# Mutating a minibinder against a Hyellaceae bAvd family protein

A lone phenylalanine was the only aromatic residue at the binding site, a helical surface where a few nonpolar side chains lay among many charged ones. The target was a diversity-generating retroelement protein of the bAvd family from Hyellaceae, possibly a single domain of it. All structures and binding effects below were computed, and none was measured.

Target sequence: MQDFTQLKVWQKAHSFTVNLYKMTADFPSEEKFGLTNQIRRASVSIESNLAEGCGRNGDFGRSTFAGNPQITPSEFSRFVDLAQGSAYEVRCQLFIARDLGYLSVDKFDLLVGKIDEISRMMIAFQKKLKADS

Starting minibinder, 78 residues: MSREEEAVEFVERMLARIEDPEVRAKAESRLARIKAGQVESFAKELGDLALEVVLNLDDPRPEDLDEAIEFYDALSDQ

The two are predicted to dock like this:
Amino acid sequence: MQDFTQLKVWQKAHSFTVNLYKMTADFPSEEKFGLTNQIRRASVSIESNLAEGCGRNGDFGRSTFAGNPQITPSEFSRFVDLAQGSAYEVRCQLFIARDLGYLSVDKFDLLVGKIDEISRMMIAFQKKLKADS
Amino acid sequence: MSREEEAVEFVERMLARIEDPEVRAKAESRLARIKAGQVESFAKELGDLALEVVLNLDDPRPEDLDEAIEFYDALSDQ
């Protein structure tokens, strides 16, 4: 069964993305194609990479990313690496939003806390995948 | 207290917080086999279990995740 919706780290990343969209809705309109777009795309990339890795790690998954019909635990770890990079990008962009005054300190602290939790979960998950290879 | 004994206690504390009873029962069974020495490597299996239990918490705290990673790394150095 290749159901990324049962993966706890994906669920956390998805919840973060939904909350991020809500918290960036009031960013200035001049950022619509700038910071707002960039941070939302980076956040979506976290959960998308986790879903891609999960979907390709099963016996029945169809490979669409690299043309490979199956993905090993080490290939899944590659997607987790990509997701981690996106999490750091979001983290960087949250500092920009705070320092530009788009996010209150309280909202900034909440979002950074959540992205850091997700990053730690991905570290633990990647160690689990590496142990399986 | 040894690192391994600390890891067992950590796993037991995390197990109590797993909400899904089937997941909790499987993790409890794994820990029981580890404690009984019914595994090939005590340190490896315990470290793997520490990671798995925190990854199955519905509301993990940053320190829970950090502790699991630290136990995994420490037990992997053996």

The binder faced the site with helix 3, helix 4 and the loop between them. Each mutant was made from the incumbent, the best design up to that point, and compared with it. All mutations were in the binder.

## L51M and L55A

The binder bearing L51M and L55A was predicted to engage the target less tightly than the incumbent, here the starting design. In helix 3, L51 had rested on target A124, K127 and K128, and L55 on M121, A124 and F125. The mutant could not be placed reliably. Alanine probably left that nonpolar patch underfilled, though methionine may have contributed.

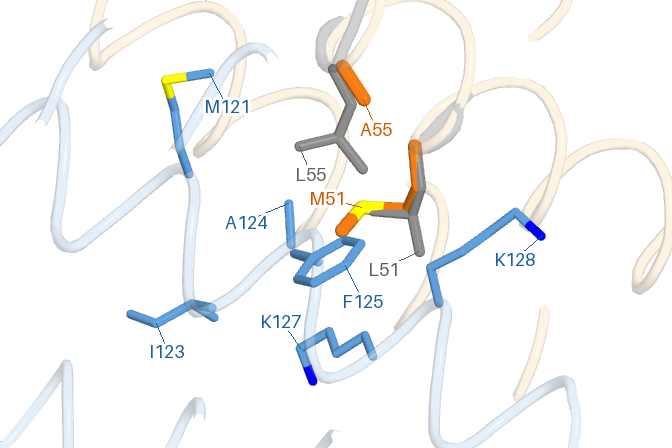
L55A and L51M laid onto the earlier pose near target M121, A124, F125 and K127, with old side chains gray, new ones orange and target residues blue. Each close-up shows one of several predicted models, with close polar atoms joined by dashes; the text counts only contacts that most of the models share.

## L57W and Y72W

With L57W and Y72W, the modelled binder held the target more loosely. Loop residue L57 had only grazed target K8, while Y72 in helix 4 had leaned on K127. No dependable pose emerged, and the bulk of either tryptophan could have been responsible.

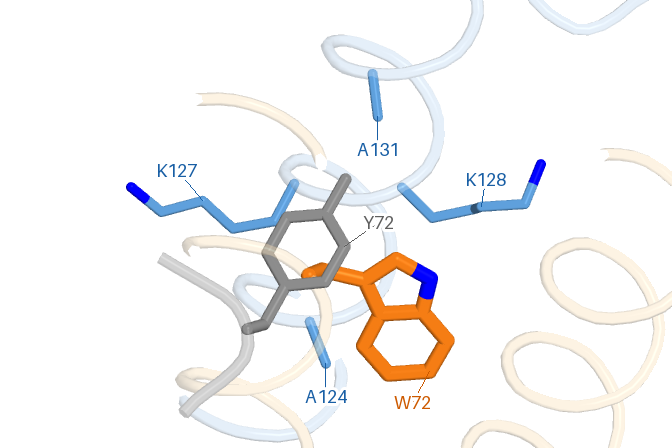
Y72W with target A124, K127, K128 and A131.

## P60Q

When it came to P60Q, predicted binding got worse. The loop proline had only brushed target K12, E117 and M121, and the mutant's position was uncertain. Such light contacts explained little, but proline restricts the backbone and may have held the loop in shape.

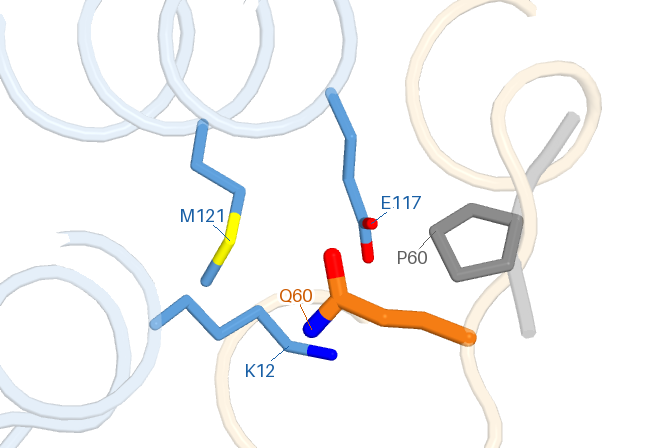
P60Q with target K12, E117 and M121.

## L57D

The computed consequence of L57D was roughly preserved binding. The loop lost its faint touch on target K8, and the aspartate found no lasting partner. Binder D59 gained a salt bridge to target K12, and P60 settled against M121. However, binder L55 left M121, and D48 approached the like-charged target D132. These shifts may have cancelled, and the incumbent stayed.

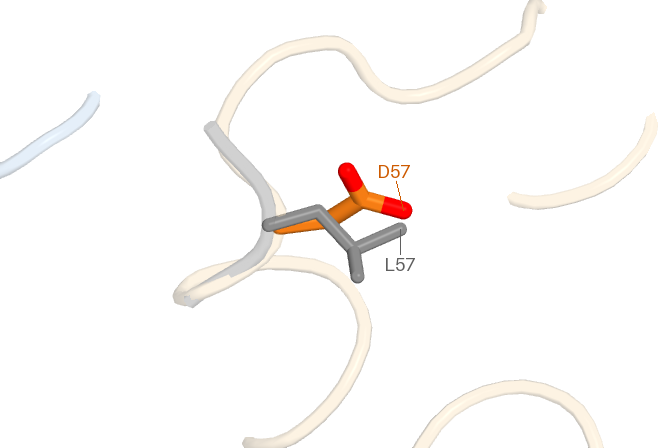
L57D, with no target residue close enough to draw.

## E52R and D58S

The mutant carrying E52R and D58S was expected to bind less tightly than the incumbent. E52 in helix 3 had lain against target K128, while loop residue D58 had formed a salt bridge with K8 and a backbone hydrogen bond to K12. The new pose was unresolved. Removing two acids and adding a base plausibly suited these lysines poorly.

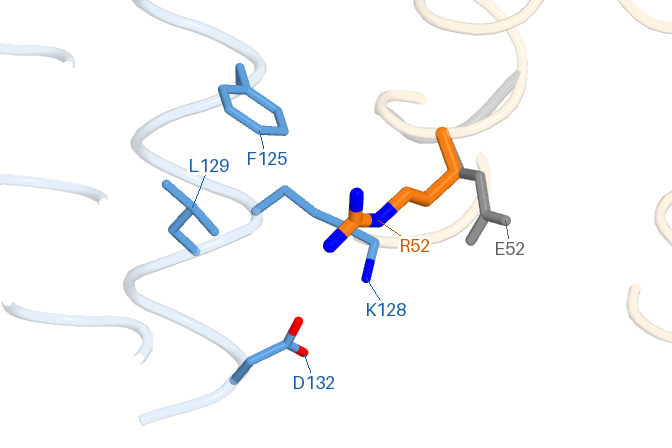
E52R laid onto the earlier pose, with target F125, K128, L129 and D132.

## L55Y and L57A

L55Y with L57A gave looser predicted binding, and no trustworthy arrangement of the complex. Tyrosine may have been too large or polar for the leucine's place on target M121, A124 and F125. L57 had tolerated aspartate, which made position 55 the likelier cause without proving it.

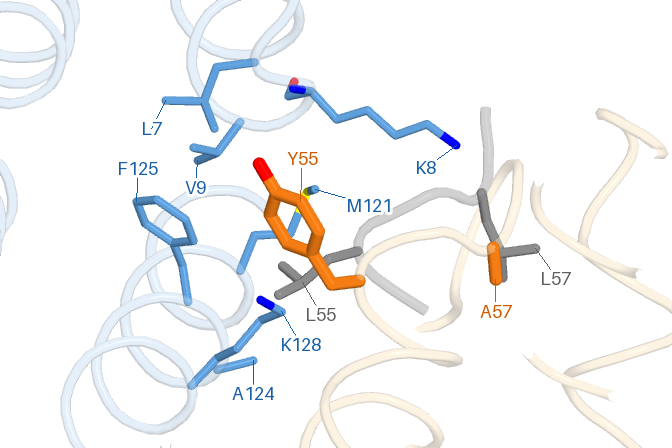
L55Y and L57A with target residues including K8, M121, A124 and F125.

## L51K and L57I

For L51K and L57I, modelled binding worsened. The mutant lacked a reliable pose, but lysine at 51 would have brought positive charge to where leucine had met target A124, K127 and K128. Repulsion was a reasonable inference, although the loop isoleucine was never tested alone.

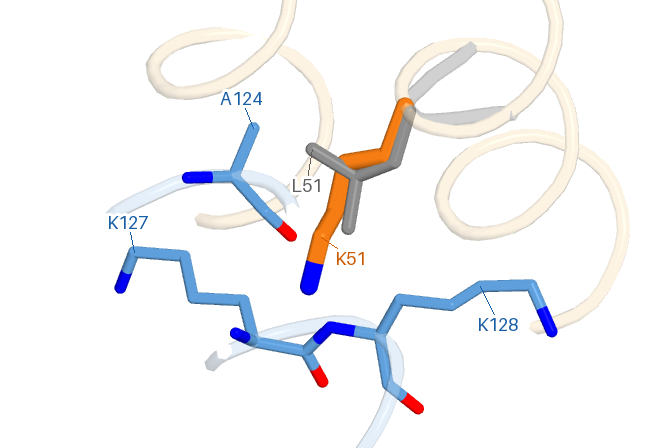
L51K laid onto the earlier pose, with target A124, K127 and K128.

## E5A

E5A left predicted binding essentially unchanged. Neither glutamate nor alanine at this helix 1 position made a persistent target contact, and the mutation was not kept.

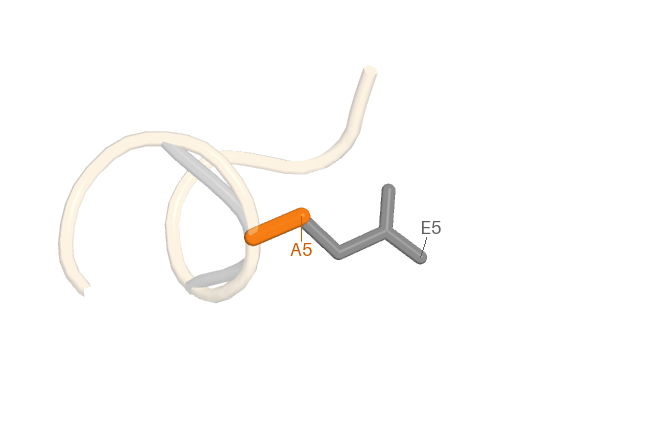
E5A, with the old binder laid onto the new pose and no target residue close enough to draw.

## L55D and P62Y

The binder bearing L55D and P62Y was computed to engage the target less tightly. P62 in helix 4 had rested on target R120, and the mutant had no well-defined placement. Aspartate against the nonpolar M121, A124 and F125 would probably have been costly to desolvate, so little could be concluded about the tyrosine.

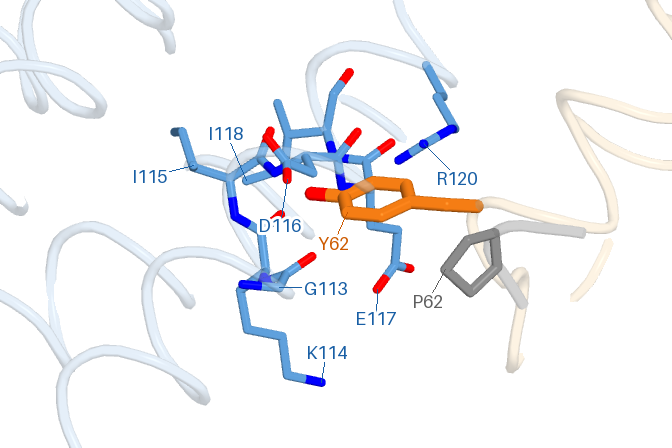
P62Y laid onto the earlier pose, with target residues including D116, E117 and R120.

## L55E and N56Y

With L55E and N56Y, the binder was predicted to hold more loosely, and its pose was again doubtful. N56 in helix 3 had only skimmed target K8. Glutamate offered the patch around target F125 a charge in place of hydrocarbon, a likely mismatch, though the added tyrosine could also have interfered.

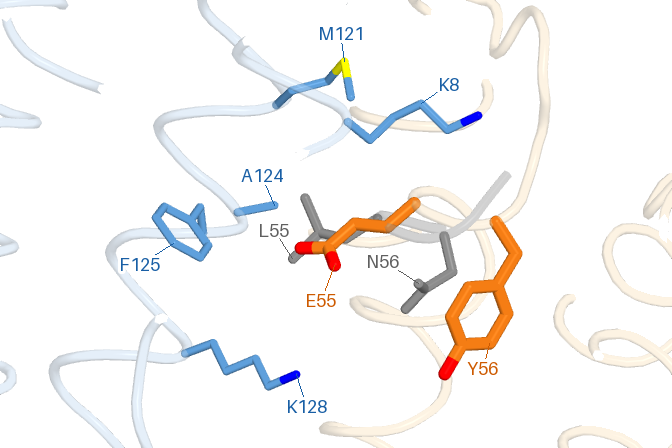
L55E and N56Y with target K8, M121, A124, F125 and K128.

## L51Q

As for L51Q, expected binding got worse. This mutation alone left the binder without a credible pose. Leucine had covered target A124 and lain along K127 and K128, whose stems are hydrocarbon despite their charged tips. A polar amide presumably matched that surface less well.

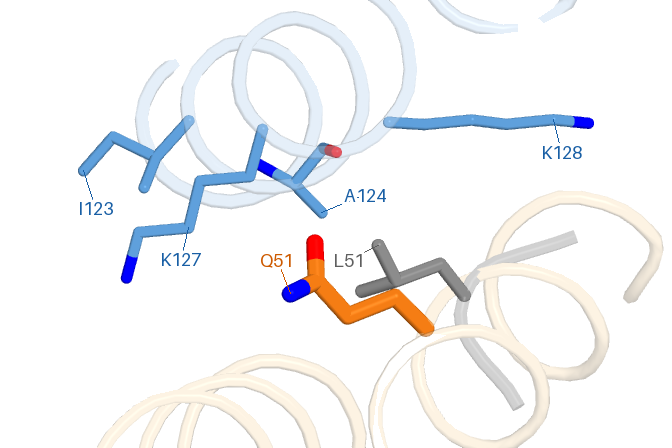
L51Q with target I123, A124, K127 and K128.

## E52A and I69L

The predicted consequence of E52A and I69L was weakened binding. E52 had contacted target K128, and I69 in helix 4 had nestled against I123, A124 and K127. The new geometry was uncertain, so the loss of the acid could not be separated from the change in branching at 69.

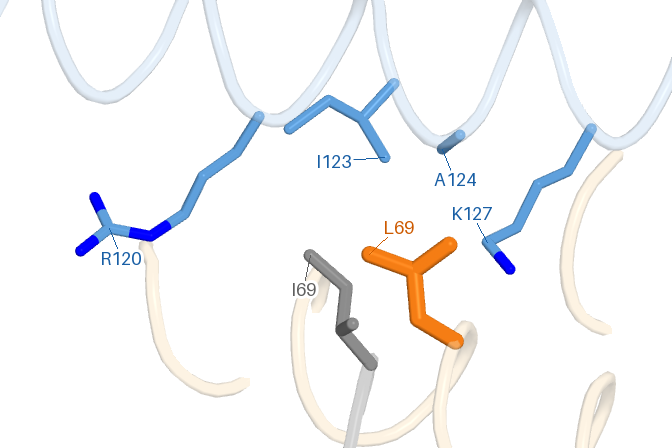
I69L with target R120, I123, A124 and K127.

## D48W and P62W

The mutant carrying D48W and P62W was modelled as binding less tightly, with no convincing pose. D48 in helix 3 had made glancing contact with target K128 and A131, and P62 had met R120. Either large ring might have crowded the interface.

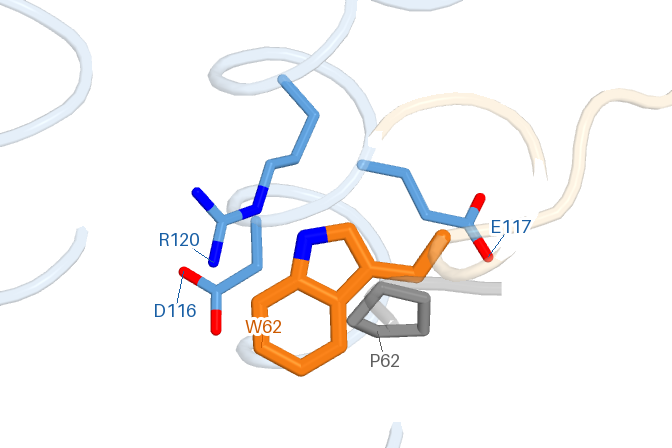
P62W with target D116, E117 and R120.

## E4P and Y72F

With E4P and Y72F, the binder was predicted to hold the target more tightly, and it became the incumbent. Position 4 in helix 1 had no stable target contact before or after. F72 kept the tyrosine's contact with target K127 and added A131, while binder D48 came near the like-charged D132. A ring without the hydroxyl may have suited the alanine's methyl group, but an indirect effect of P4 remained possible.

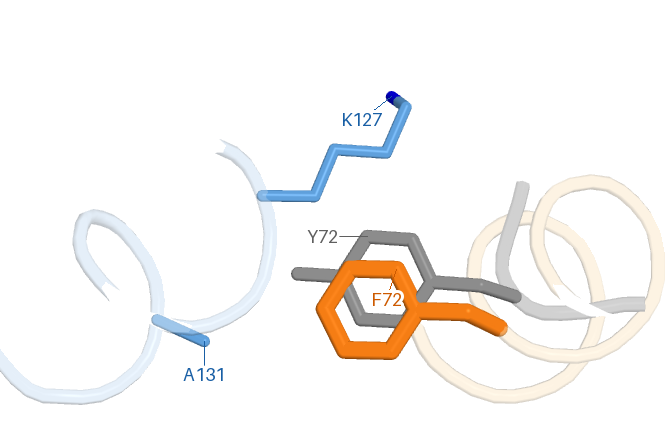
Y72F with target K127 and A131.

## E52L and L65F

When it came to E52L and L65F, computed binding stayed about where it was. L52 kept target K128 and reached target F60, T64 and F65, the last also meeting binder A27. The binder's own F65, in helix 4, touched target R120 and M121 as leucine had. Binder D48 settled on K128, and D59 left the like-charged E117. The wider contact brought no clear predicted gain, and neither mutation was kept.

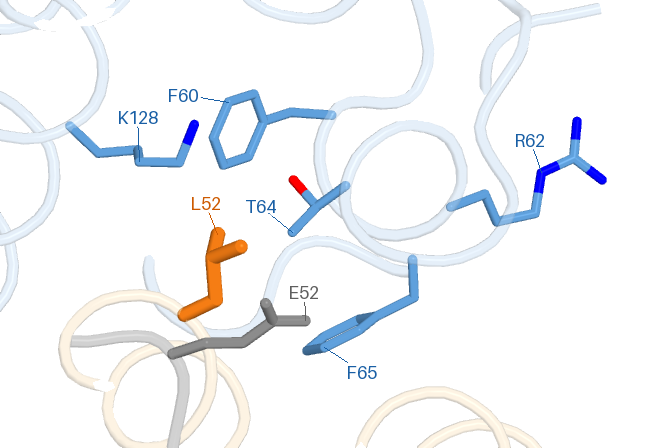
E52L with target F60, R62, T64, F65 and K128.

## L51Y and D73F

L51Y and D73F greatly weakened predicted binding, and the mutant could not be positioned with confidence. Phenylalanine removed the acid in helix 4 that had formed a salt bridge with target K127. Tyrosine put a large ring where leucine had fitted beside that same lysine. Both changes may have hurt.

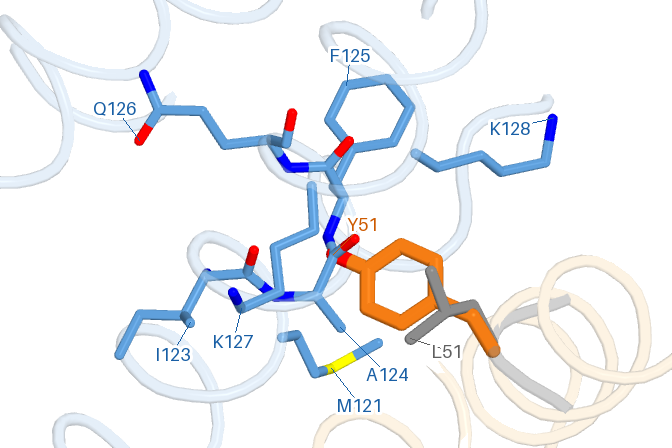
L51Y laid onto the earlier pose, with target residues including A124, K127 and K128.

## P62L

The binder bearing P62L was predicted to engage the target far more tightly, and it replaced the incumbent. Proline had touched only target R120, whereas leucine spanned D116, E117 and R120. In the adjoining loop, binder D59 gained salt bridges to target K12 and K114, and P60 lay against M121.

Leucine probably covered the carbon portions of those charged side chains, and replacing proline may have let the loop reseat. Tyrosine and tryptophan here had appeared only in double mutants, so their poorer outcomes set no firm size limit.

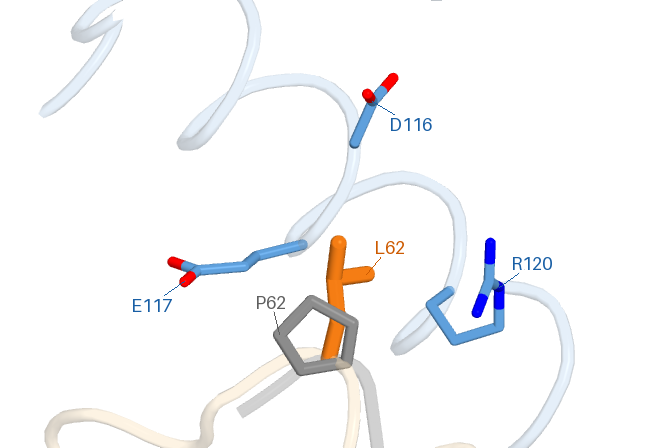
P62L with target D116, E117 and R120.

## K26R and F71L

K26R with F71L gave tighter modelled binding, and both were carried forward. Neither position 26 in helix 2 nor position 71 in helix 4 held a lasting target contact, before or after. Binder D48 gained a salt bridge to target K128, although R30 also approached that like charge. The helices may have shifted subtly, but the contacts did not show which mutation mattered.

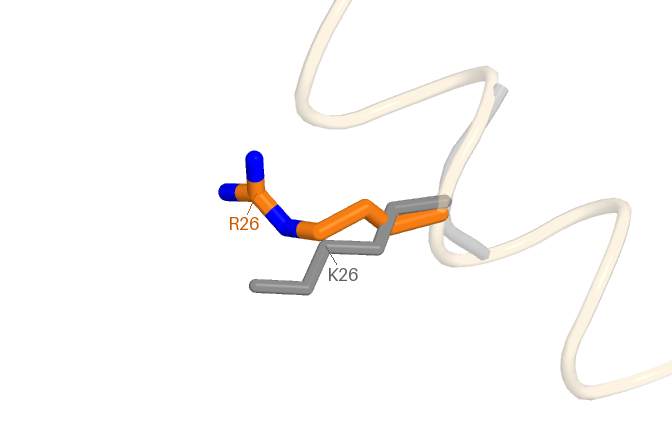
K26R, with no target residue close enough to draw.

## L51I and I69M

For L51I and I69M, predicted binding got worse, and the incumbent stayed. I51 retained target A124 and K128 but lost K127, while M69 kept the isoleucine's contacts with R120, I123, A124 and K127. Binder L55 lost A124, and D48's salt bridge to K128 became simple contact. Binder K44 gained a salt bridge to target D132, and R30 moved away from K128. Altered side-chain shape probably loosened the fit around A124, though neither mutation was isolated.

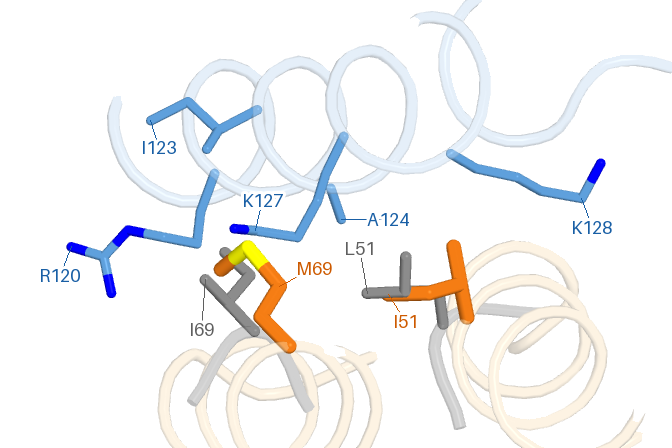
I69M and L51I with target R120, I123, A124, K127 and K128.

## The best design and what the target favored

The best design combined E4P, K26R, P62L, F71L and Y72F. It had a confidently modelled interface and was predicted to bind far better than the start.

Final sequence: MSRPEEAVEFVERMLARIEDPEVRARAESRLARIKAGQVESFAKELGDLALEVVLNLDDPRLEDLDEAIELFDALSDQ

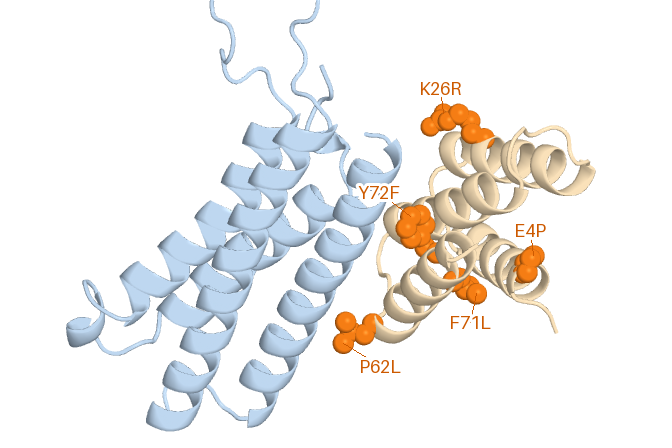
The whole final complex, with the target pale blue, the binder pale orange and side chains that differ from the start as orange spheres.

The predictions favored a nonpolar center, with binder L51, L55, L65 and I69 covering target M121, I123, A124, F125 and the neighboring basic side chains. Leucine at 62, against target D116, E117 and R120, was the clearest single gain. Proline was preferred to glutamine at 60, and phenylalanine at 72 belonged to an improved pair.

Around that center, the favored design set acids against the target's bases: binder D48 and E52 with K128, D58 with K8, D59 with K12 and K114, D66 with R120, and D73 with K127. These pairings were not tested singly, and E52 was replaceable by leucine alongside L65F.

The predictions argued against replacing L51 or L55, particularly with polar or charged residues. Every such replacement fared worse, though only L51Q was tested alone. Mutants that added tryptophan or tyrosine, or removed D58 or D73, also lost predicted binding, always with a second mutation present. Overall, the models favored well-fitted aliphatic side chains bordered by acids.